The target is a Bet v I/Major latex protein domain-containing protein from Thalictroideae. Its site is a stretch of strands and adjoining loops that offers aromatic and aliphatic side chains alongside a few charged ones. The binder is a 118-residue nanobody. Every structure and binding effect described here is computed rather than measured.

Target sequence: MENDQKPKWECHACVELVLGADQVWPFLADFFGMRKLLPALDICRPVEGIGGEPGCIRYCARYTGAPDNEETVKWATEKLLSIDNAQRSLSYKIIANNLGYESYMATMKVVPGGNNNKDGCKIEWSFVVEPVEGRTEEDMASHQDYILKTIAKSIEEAHQNDQ

Starting nanobody: EVQLVESGGGLVQPGGSLRLSCAASDYISSIFEVGWYRQAPGKGREFVAAIFRDGFTVYADSVKGRFTISRDNSKNTVYLQMNSLRAEDTAVYYCAARTSVLTDILYWGQGTQVTVSS

Predicted complex (target, then binder):
């Protein structure tokens, strides 16, 4: 085992949903469908592999016009490392990006039950990353929490529309 | 290294049309993404449209339905057809290329001026 003594940030967030785990998991398992969950993304599309199978790669991008004259798209290319539909868990890493991320790996899982409703579920999202220049660990945690809540809202809205 | 040369800009009245061209020095079929950006006086560059190696296209909300990006691999050229032009479309338009999923946008053209005025 190579000992990597570089500092790393570990960020953890969770969100509760009233929907059951079996209703929620398919949205996360759809690795190429993340744009449905994050409307701020302009693109989330396949680059390589078969969706839902380890080794597949997605390209995610937001083409924002920053107020401060930034002309670059913000993007990440991400590889699915593992997925377990029975345990409702997946892991992925960023293999390239222009967001300043190094050594980013993440796990998302859906756990049955929750504080307010035993018939609901909880999404847990954890990642590690080397410290990102220009940011604090608190910035990353706040952003992670915001994104996860947006994902939960999108799933609940999509389920309503299917009714 | 990829060189990009834009052409087709000019003066046009509101409601008119222009077609911009971006000629590339390398085979555009091997470039991951070719896009158009624009910069109005005193503002930052903003994204307009992009076409990917596999033909997928994406548009900024402000131009959807009015602009169409396309490419002709035999001519190594990407086009931006701009219809129903508005004063707000006045800008210098830049072509940009990204060569792979593992790299940022690395190559920019010199720009071509589009002016929409009565």
């Amino acid at each position: 085992m190579e000992n990597d003594q570089k500092p790393k940030w570990e960020c953890h967030a969770c969100v509760e949903l009233v929907l059951g785990a079996d209703q929620v998991w398919p949205f996360l398992a759809d690795f190429f469908g993340m744009r449905k969950l994050l409307p701020a993304l302009d693109i989330c599309r396949p680059v390589e592999g078969i969706g839902g199978e380890p080794g597949c790669i997605r390209y995610c991008a937001r083409y924002t016009g920053a107020p401060d004259n930034e002309e670059t798209v913000k993007w990440a290319t991400e590889k699915l490392l593992s997925i377990d539909n029975a345990q409702r868990s997946l892991s992925y890493k960023i293999i390239a990006n222009n967001l300043g991320y190094e050594s980013y790996m993440a796990t998302m899982k859906v756990v049955p039950g929750g504080n307010n409703n035993k018939d609901g579920c909880k999404i847990e999202w954890s990642f590690v990353v080397e410290p990102v220049e220009g940011r604090t660990e608190e910035d990353m945690a706040s952003h992670q929490d915001y994104i996860l809540k947006t994902i939960a809202k999108s799933i609940e809205e999509a389920h309503q529309n299917d009714q | 290294e990829v060189q990009l040369v834009e052409s087709g800009g000019g003066l046009v009245q509101p409601g008119g049309s222009l077609r911009l061209s971006c000629a590339a020095s390398d085979y555009i079929s091997s470039i991951f993404e070719v896009g158009w950006y624009r910069q109005a006086p005193g503002k930052g560059r903003e994204f307009v449209a992009a076409i990917f190696r596999d033909g997928f296209t994406v548009y900024a909300d402000s131009v959807k339905g009015r602009f169409t990006i396309s490419r002709d691999n035999s001519k190594n050229t990407v086009y931006l057809q701009m219809n129903s032009l508005r004063a707000e479309d006045t800008a210098v338009y830049y072509c940009a290329a990204r060569t792979s999923v593992l790299t940022d946008i690395l190559y920019w053209g010199q720009g071509t001026q589009v002016t929409v005025s009565s």

Numbering runs sequentially along each chain, not by an antibody scheme, and substitutions are always in the binder. At the start, the binder's CDR1 meets target Y59 and Y63, CDR2 covers target I43 and R45, and CDR3 reaches across target V47, W75, T77, I95, A96 and N98.

The first candidate is V58H+V101P+I105T, and as a result predicted affinity is gained over the starting design. In CDR2, H58 keeps valine's contact with target I43 and extends to D42 and Y63. In CDR3, P101 stops packing against target T77 but retains its backbone hydrogen bond there and still rests on V47; proline may steady the loop. Position 105 loses only a glancing contact with target V73, while binder G44 gains a backbone hydrogen bond to target P67. The three substitutions carry forward together as the incumbent, the best design so far.

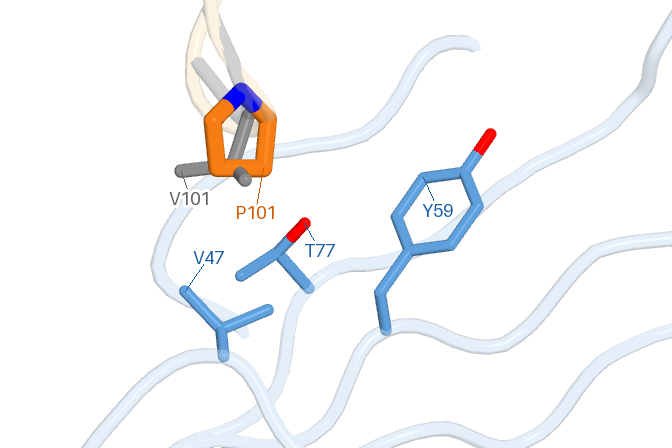
V101P beside target V47, Y59 and T77, with the old side chain gray, the new one orange and target residues blue. Each close-up shows one of several predicted models, with close polar atoms joined by dashes; the description keeps to bonds found in a majority of the models.

Taken as a set, F32Y+R98Y+L106S appears to strongly disfavor binding in the prediction. In the incumbent, F32 of CDR1 lies against target Y59, R98 of CDR3 hydrogen-bonds to Y59 and lies along both it and W75, and L106 grazes target T72. The candidate has no reliable pose, so its contacts are unknown. Tyrosine may be a poor stand-in for arginine's flexible, charged reach.

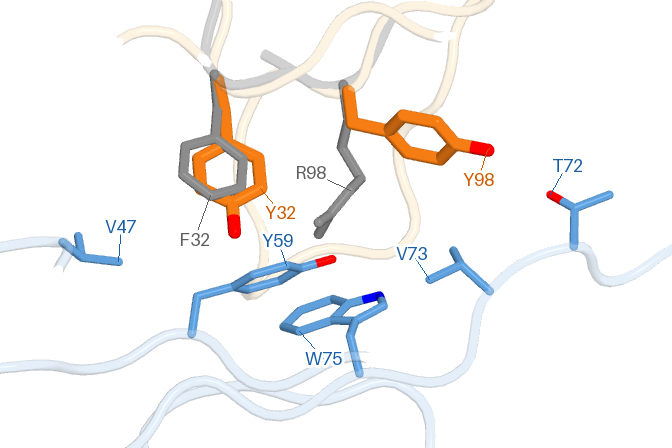
F32Y and R98Y near target Y59, V73 and W75, laid onto the incumbent's pose.

If the binder takes on F32W+E33M+P101L, its engagement is expected to be severely impaired. Methionine cannot reproduce the hydrogen bond from E33 in CDR1 to target Y63, and larger side chains at 32 and 101 may crowd target Y59 and V47. With no dependable placement, these remain inferences.

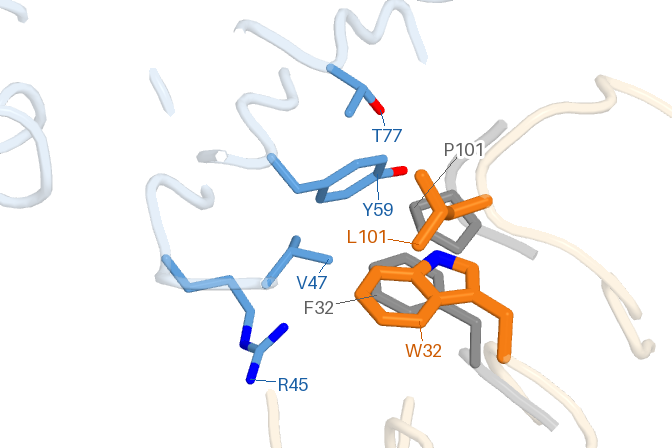
P101L and F32W near target R45, V47, Y59 and T77.

Once P101V+L102Y+D104S is made, the modelled interaction is badly undermined. V101 recovers its original contacts. L102 sits on target I95 and A96, whereas Y102 touches only I95, suggesting that a flat ring suits this aliphatic patch less well. S104 trades aspartate's packing and hydrogen bonds with target W75 and N98 for a bond to the target's N97 backbone. Binder G44 also loses its bond to target P67.

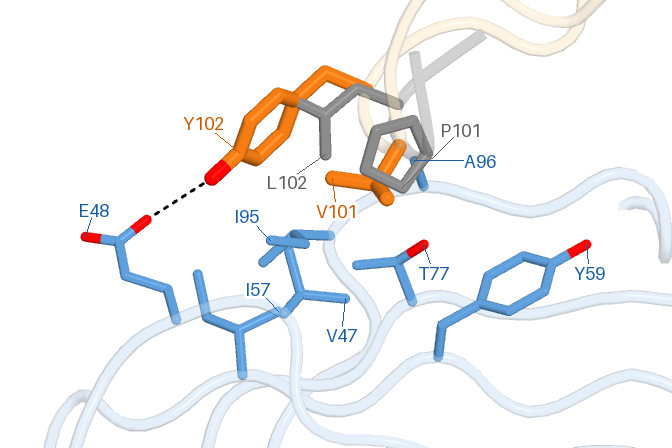
P101V and L102Y near target V47, Y59, T77, I95 and A96.

The F52A+F56Y+D104N variant is predicted to engage far less strongly than the incumbent. In CDR2, A52 touches target R45 but gives up phenylalanine's coverage of I43 and Y59. Y56 keeps its packing on target I43 and R45 and adds a hydrogen bond to R35. N104 preserves aspartate's hydrogen bonds but no longer packs against target W75. Elsewhere, binder F32 reaches target R45, H58 bonds to the target's D42 backbone, and the G44 bond disappears. The new polar contacts plausibly fail to repay the lost nonpolar packing.

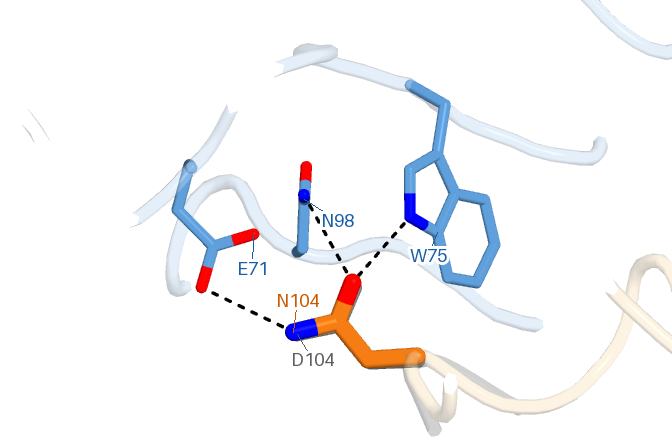
D104N beside target E71, W75 and N98.

For the H58L+D104P+L106I variant, predicted binding strength grows. L58 meets the same target residues as histidine, D42, I43 and Y63, with a nonpolar side chain that may better suit the latter two. P104 only brushes target W75, N97 and N98, so aspartate's hydrogen bonds are dispensable in this combination. I106, like leucine, skims target T72. Binder E33 now packs on target Y63, and F52 shifts from Y59 to Y63. Tighter packing there or a stiffer CDR3 could explain the gain, though no substitution is isolated. This becomes the incumbent.

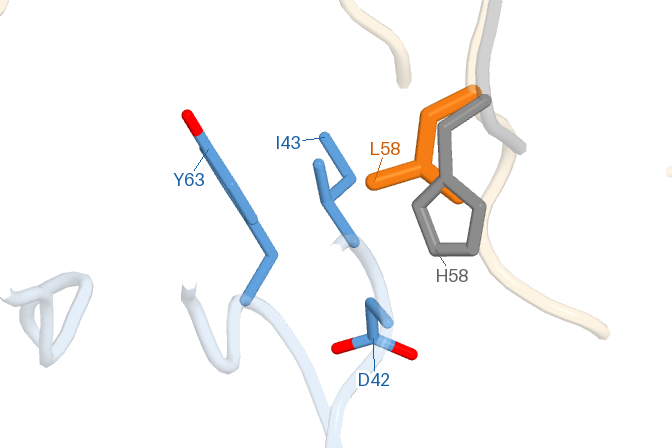
H58L beside target D42, I43 and Y63.

As a result of L102N+T103I+P104Y, much of the predicted affinity is lost, and no credible pose emerges. Asparagine puts a polar amide where leucine covers target I95 and A96. T103 and P104 only lightly touch the target around W75, but bulkier replacements could alter the loop's shape.

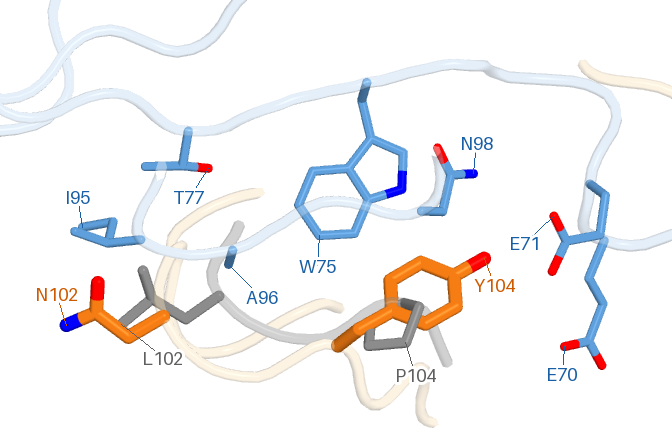
L102N and P104Y near target W75, T77, I95, A96 and N98.

Taken together, F32L+P101T+L102V appears highly unfavorable to modelled binding. It removes the ring against target Y59, the proline over V47 and some of the reach toward I95 and A96. The complex is too uncertain to show new contacts, but hydrophobic character alone seems insufficient without the matching shape.

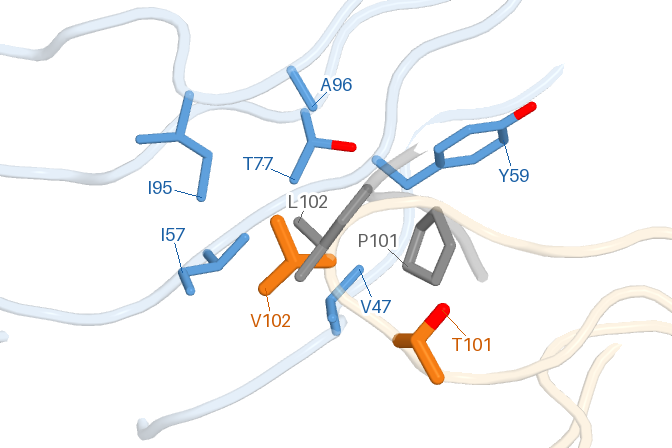
L102V and P101T near target V47, Y59, T77, I95 and A96.

If the binder takes on F52L+F56Y+L102N, predicted engagement will likely be greatly impaired. F52 lies against target I43 and Y63, and F56 against I43 and R45. Y56 can keep that packing, as seen earlier, so suspicion falls more on the lost ring at 52 and the polar residue facing target I95, although no trustworthy pose confirms this.

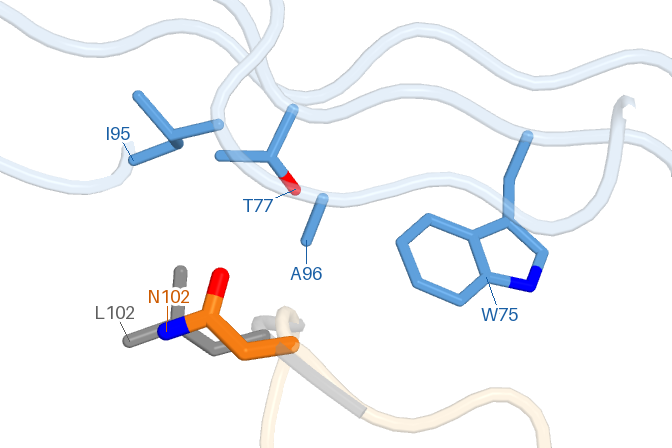
L102N beside target W75, T77, I95 and A96.

Once E33K+R98W+P104W is made, the computed interaction is deeply undermined, leaving the binder's position unresolved. Lysine reverses the charge of the residue that bonds to target Y63. The tryptophans replace the arginine along target Y59 and W75 and the compact proline near W75, and may not fit.

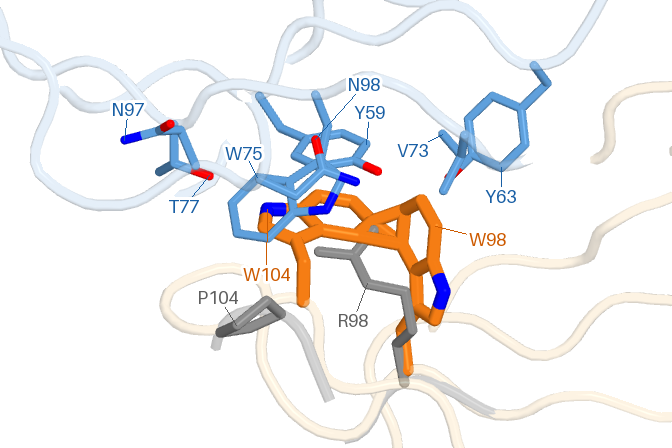
P104W and R98W near target Y59, W75, N97 and N98, laid onto the incumbent's pose.

The E33W+F56M+L58E variant is modelled as engaging much more weakly than the incumbent, without a settled pose. It removes the carboxylate at target Y63 and the ring over I43 and R45. E58 would also bring negative charge beside target D42, where repulsion is plausible.

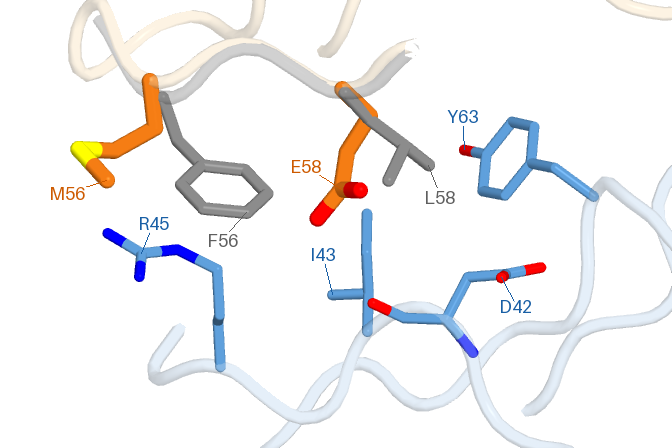
L58E and F56M near target D42, I43, R45 and Y63, laid onto the incumbent's pose.

For the R98L+T103F+I106T variant, expected binding strength shrinks sharply and the placement is unreliable. T103 and I106 are marginal contacts of target W75 and T72, so R98 is the likeliest source of the loss: leucine is shorter and cannot hydrogen-bond to target Y59.

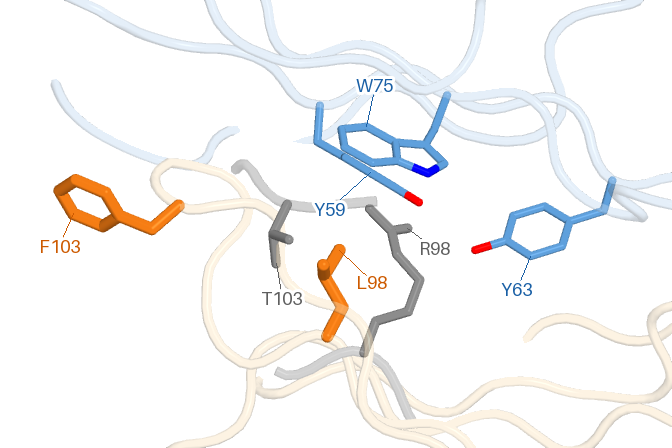
R98L and T103F near target Y59, Y63 and W75.

As a result of F32L+F56E+L102T, predicted affinity drops steeply, with no convincing pose. Nonpolar contact is put at risk at target Y59, I43 and the I95 and A96 patch all at once. E56 could in principle pair with target R45, but would cover I43 poorly.

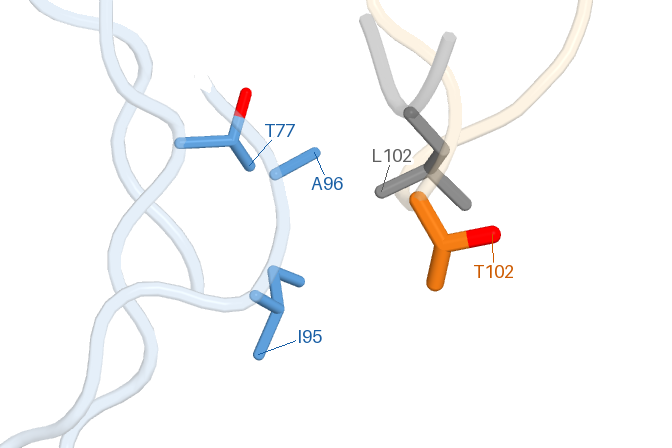
L102T beside target T77, I95 and A96.

Taken as a whole, E33I+D54W+R98V appears very damaging to computed binding. It removes the groups that hydrogen-bond to target Y63 and Y59, along with the salt bridge from D54 in CDR2 to target R45. No firm pose results, and hydrophobic replacements presumably leave these polar partners unsatisfied.

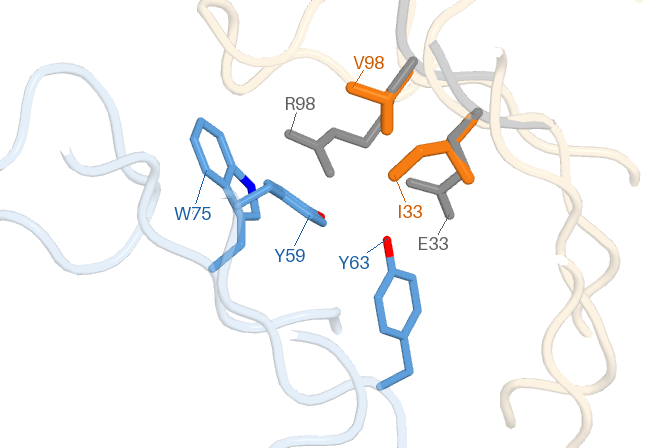
R98V and E33I near target Y59, Y63 and W75, laid onto the incumbent's pose.

If the binder takes on E33D+L58P+P101K, its engagement is predicted to be heavily impaired. Aspartate keeps the charge but may fall short of target Y63. Proline could distort the binder's strand facing target I43, and lysine puts a charge over nonpolar V47. The pose is too doubtful to separate these possibilities.

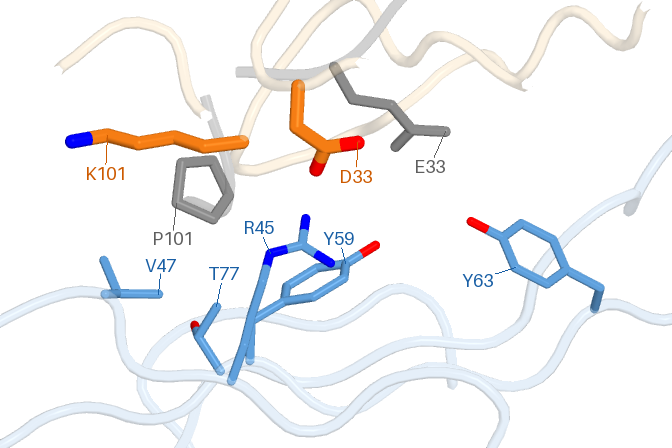
P101K and E33D near target R45, V47, Y59, Y63 and T77.

Once E33L+F52Q+D54W is made, the predicted interaction is seriously undermined, and the binder has no well-defined position. The carboxylates serving target Y63 and R45 become hydrophobic, while the ring against I43 and Y63 becomes polar, probably mismatching both kinds of surface.

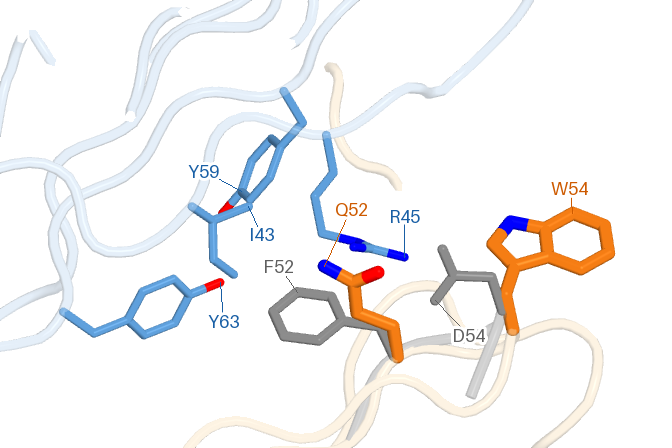
D54W and F52Q near target I43, R45, Y59 and Y63, laid onto the incumbent's pose.

The best design overall comes from the first and sixth candidates and differs from the start by V58L+V101P+D104P+I105T+L106I. Its interface is confidently modelled, and it is predicted to bind far better than the starting nanobody.

Final sequence: EVQLVESGGGLVQPGGSLRLSCAASDYISSIFEVGWYRQAPGKGREFVAAIFRDGFTLYADSVKGRFTISRDNSKNTVYLQMNSLRAEDTAVYYCAARTSPLTPTIYWGQGTQVTVSS

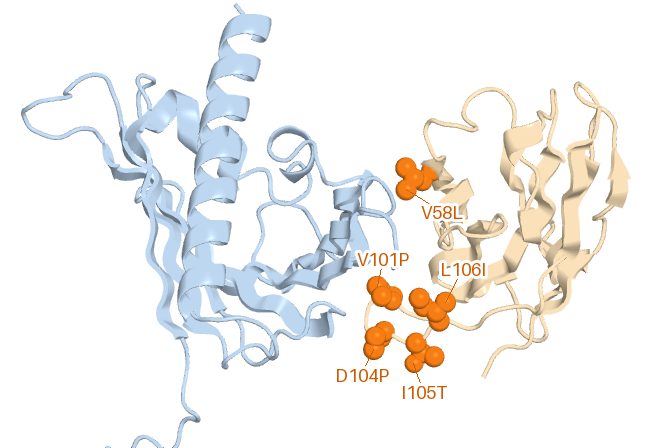
The whole final complex, with the target pale blue, the binder pale orange and side chains that differ from the start as orange spheres.

Against this target, the predictions favor nonpolar packing around I43 and Y63, supplied by binder F52, F56 and L58, with framework F47 against target Y63 and T64. They also favor a phenylalanine at 32 against target Y59, a compact proline at 101 over V47 with its backbone bonded to T77, and a leucine at 102 on I95 and A96. The preferred polar anchors are binder E33 for target Y63, D54 for R45, and R98 for Y59, with the arginine also lying along W75. Binder positions 104 to 106 contribute little direct contact and accept proline, threonine and isoleucine.

The predictions argue against trading those anchors for hydrophobic bulk, removing the rings at 32, 52 or 56, placing acid beside target D42, or making 102 polar, shorter or aromatic. Since every candidate combines substitutions, each single-position preference remains an inference.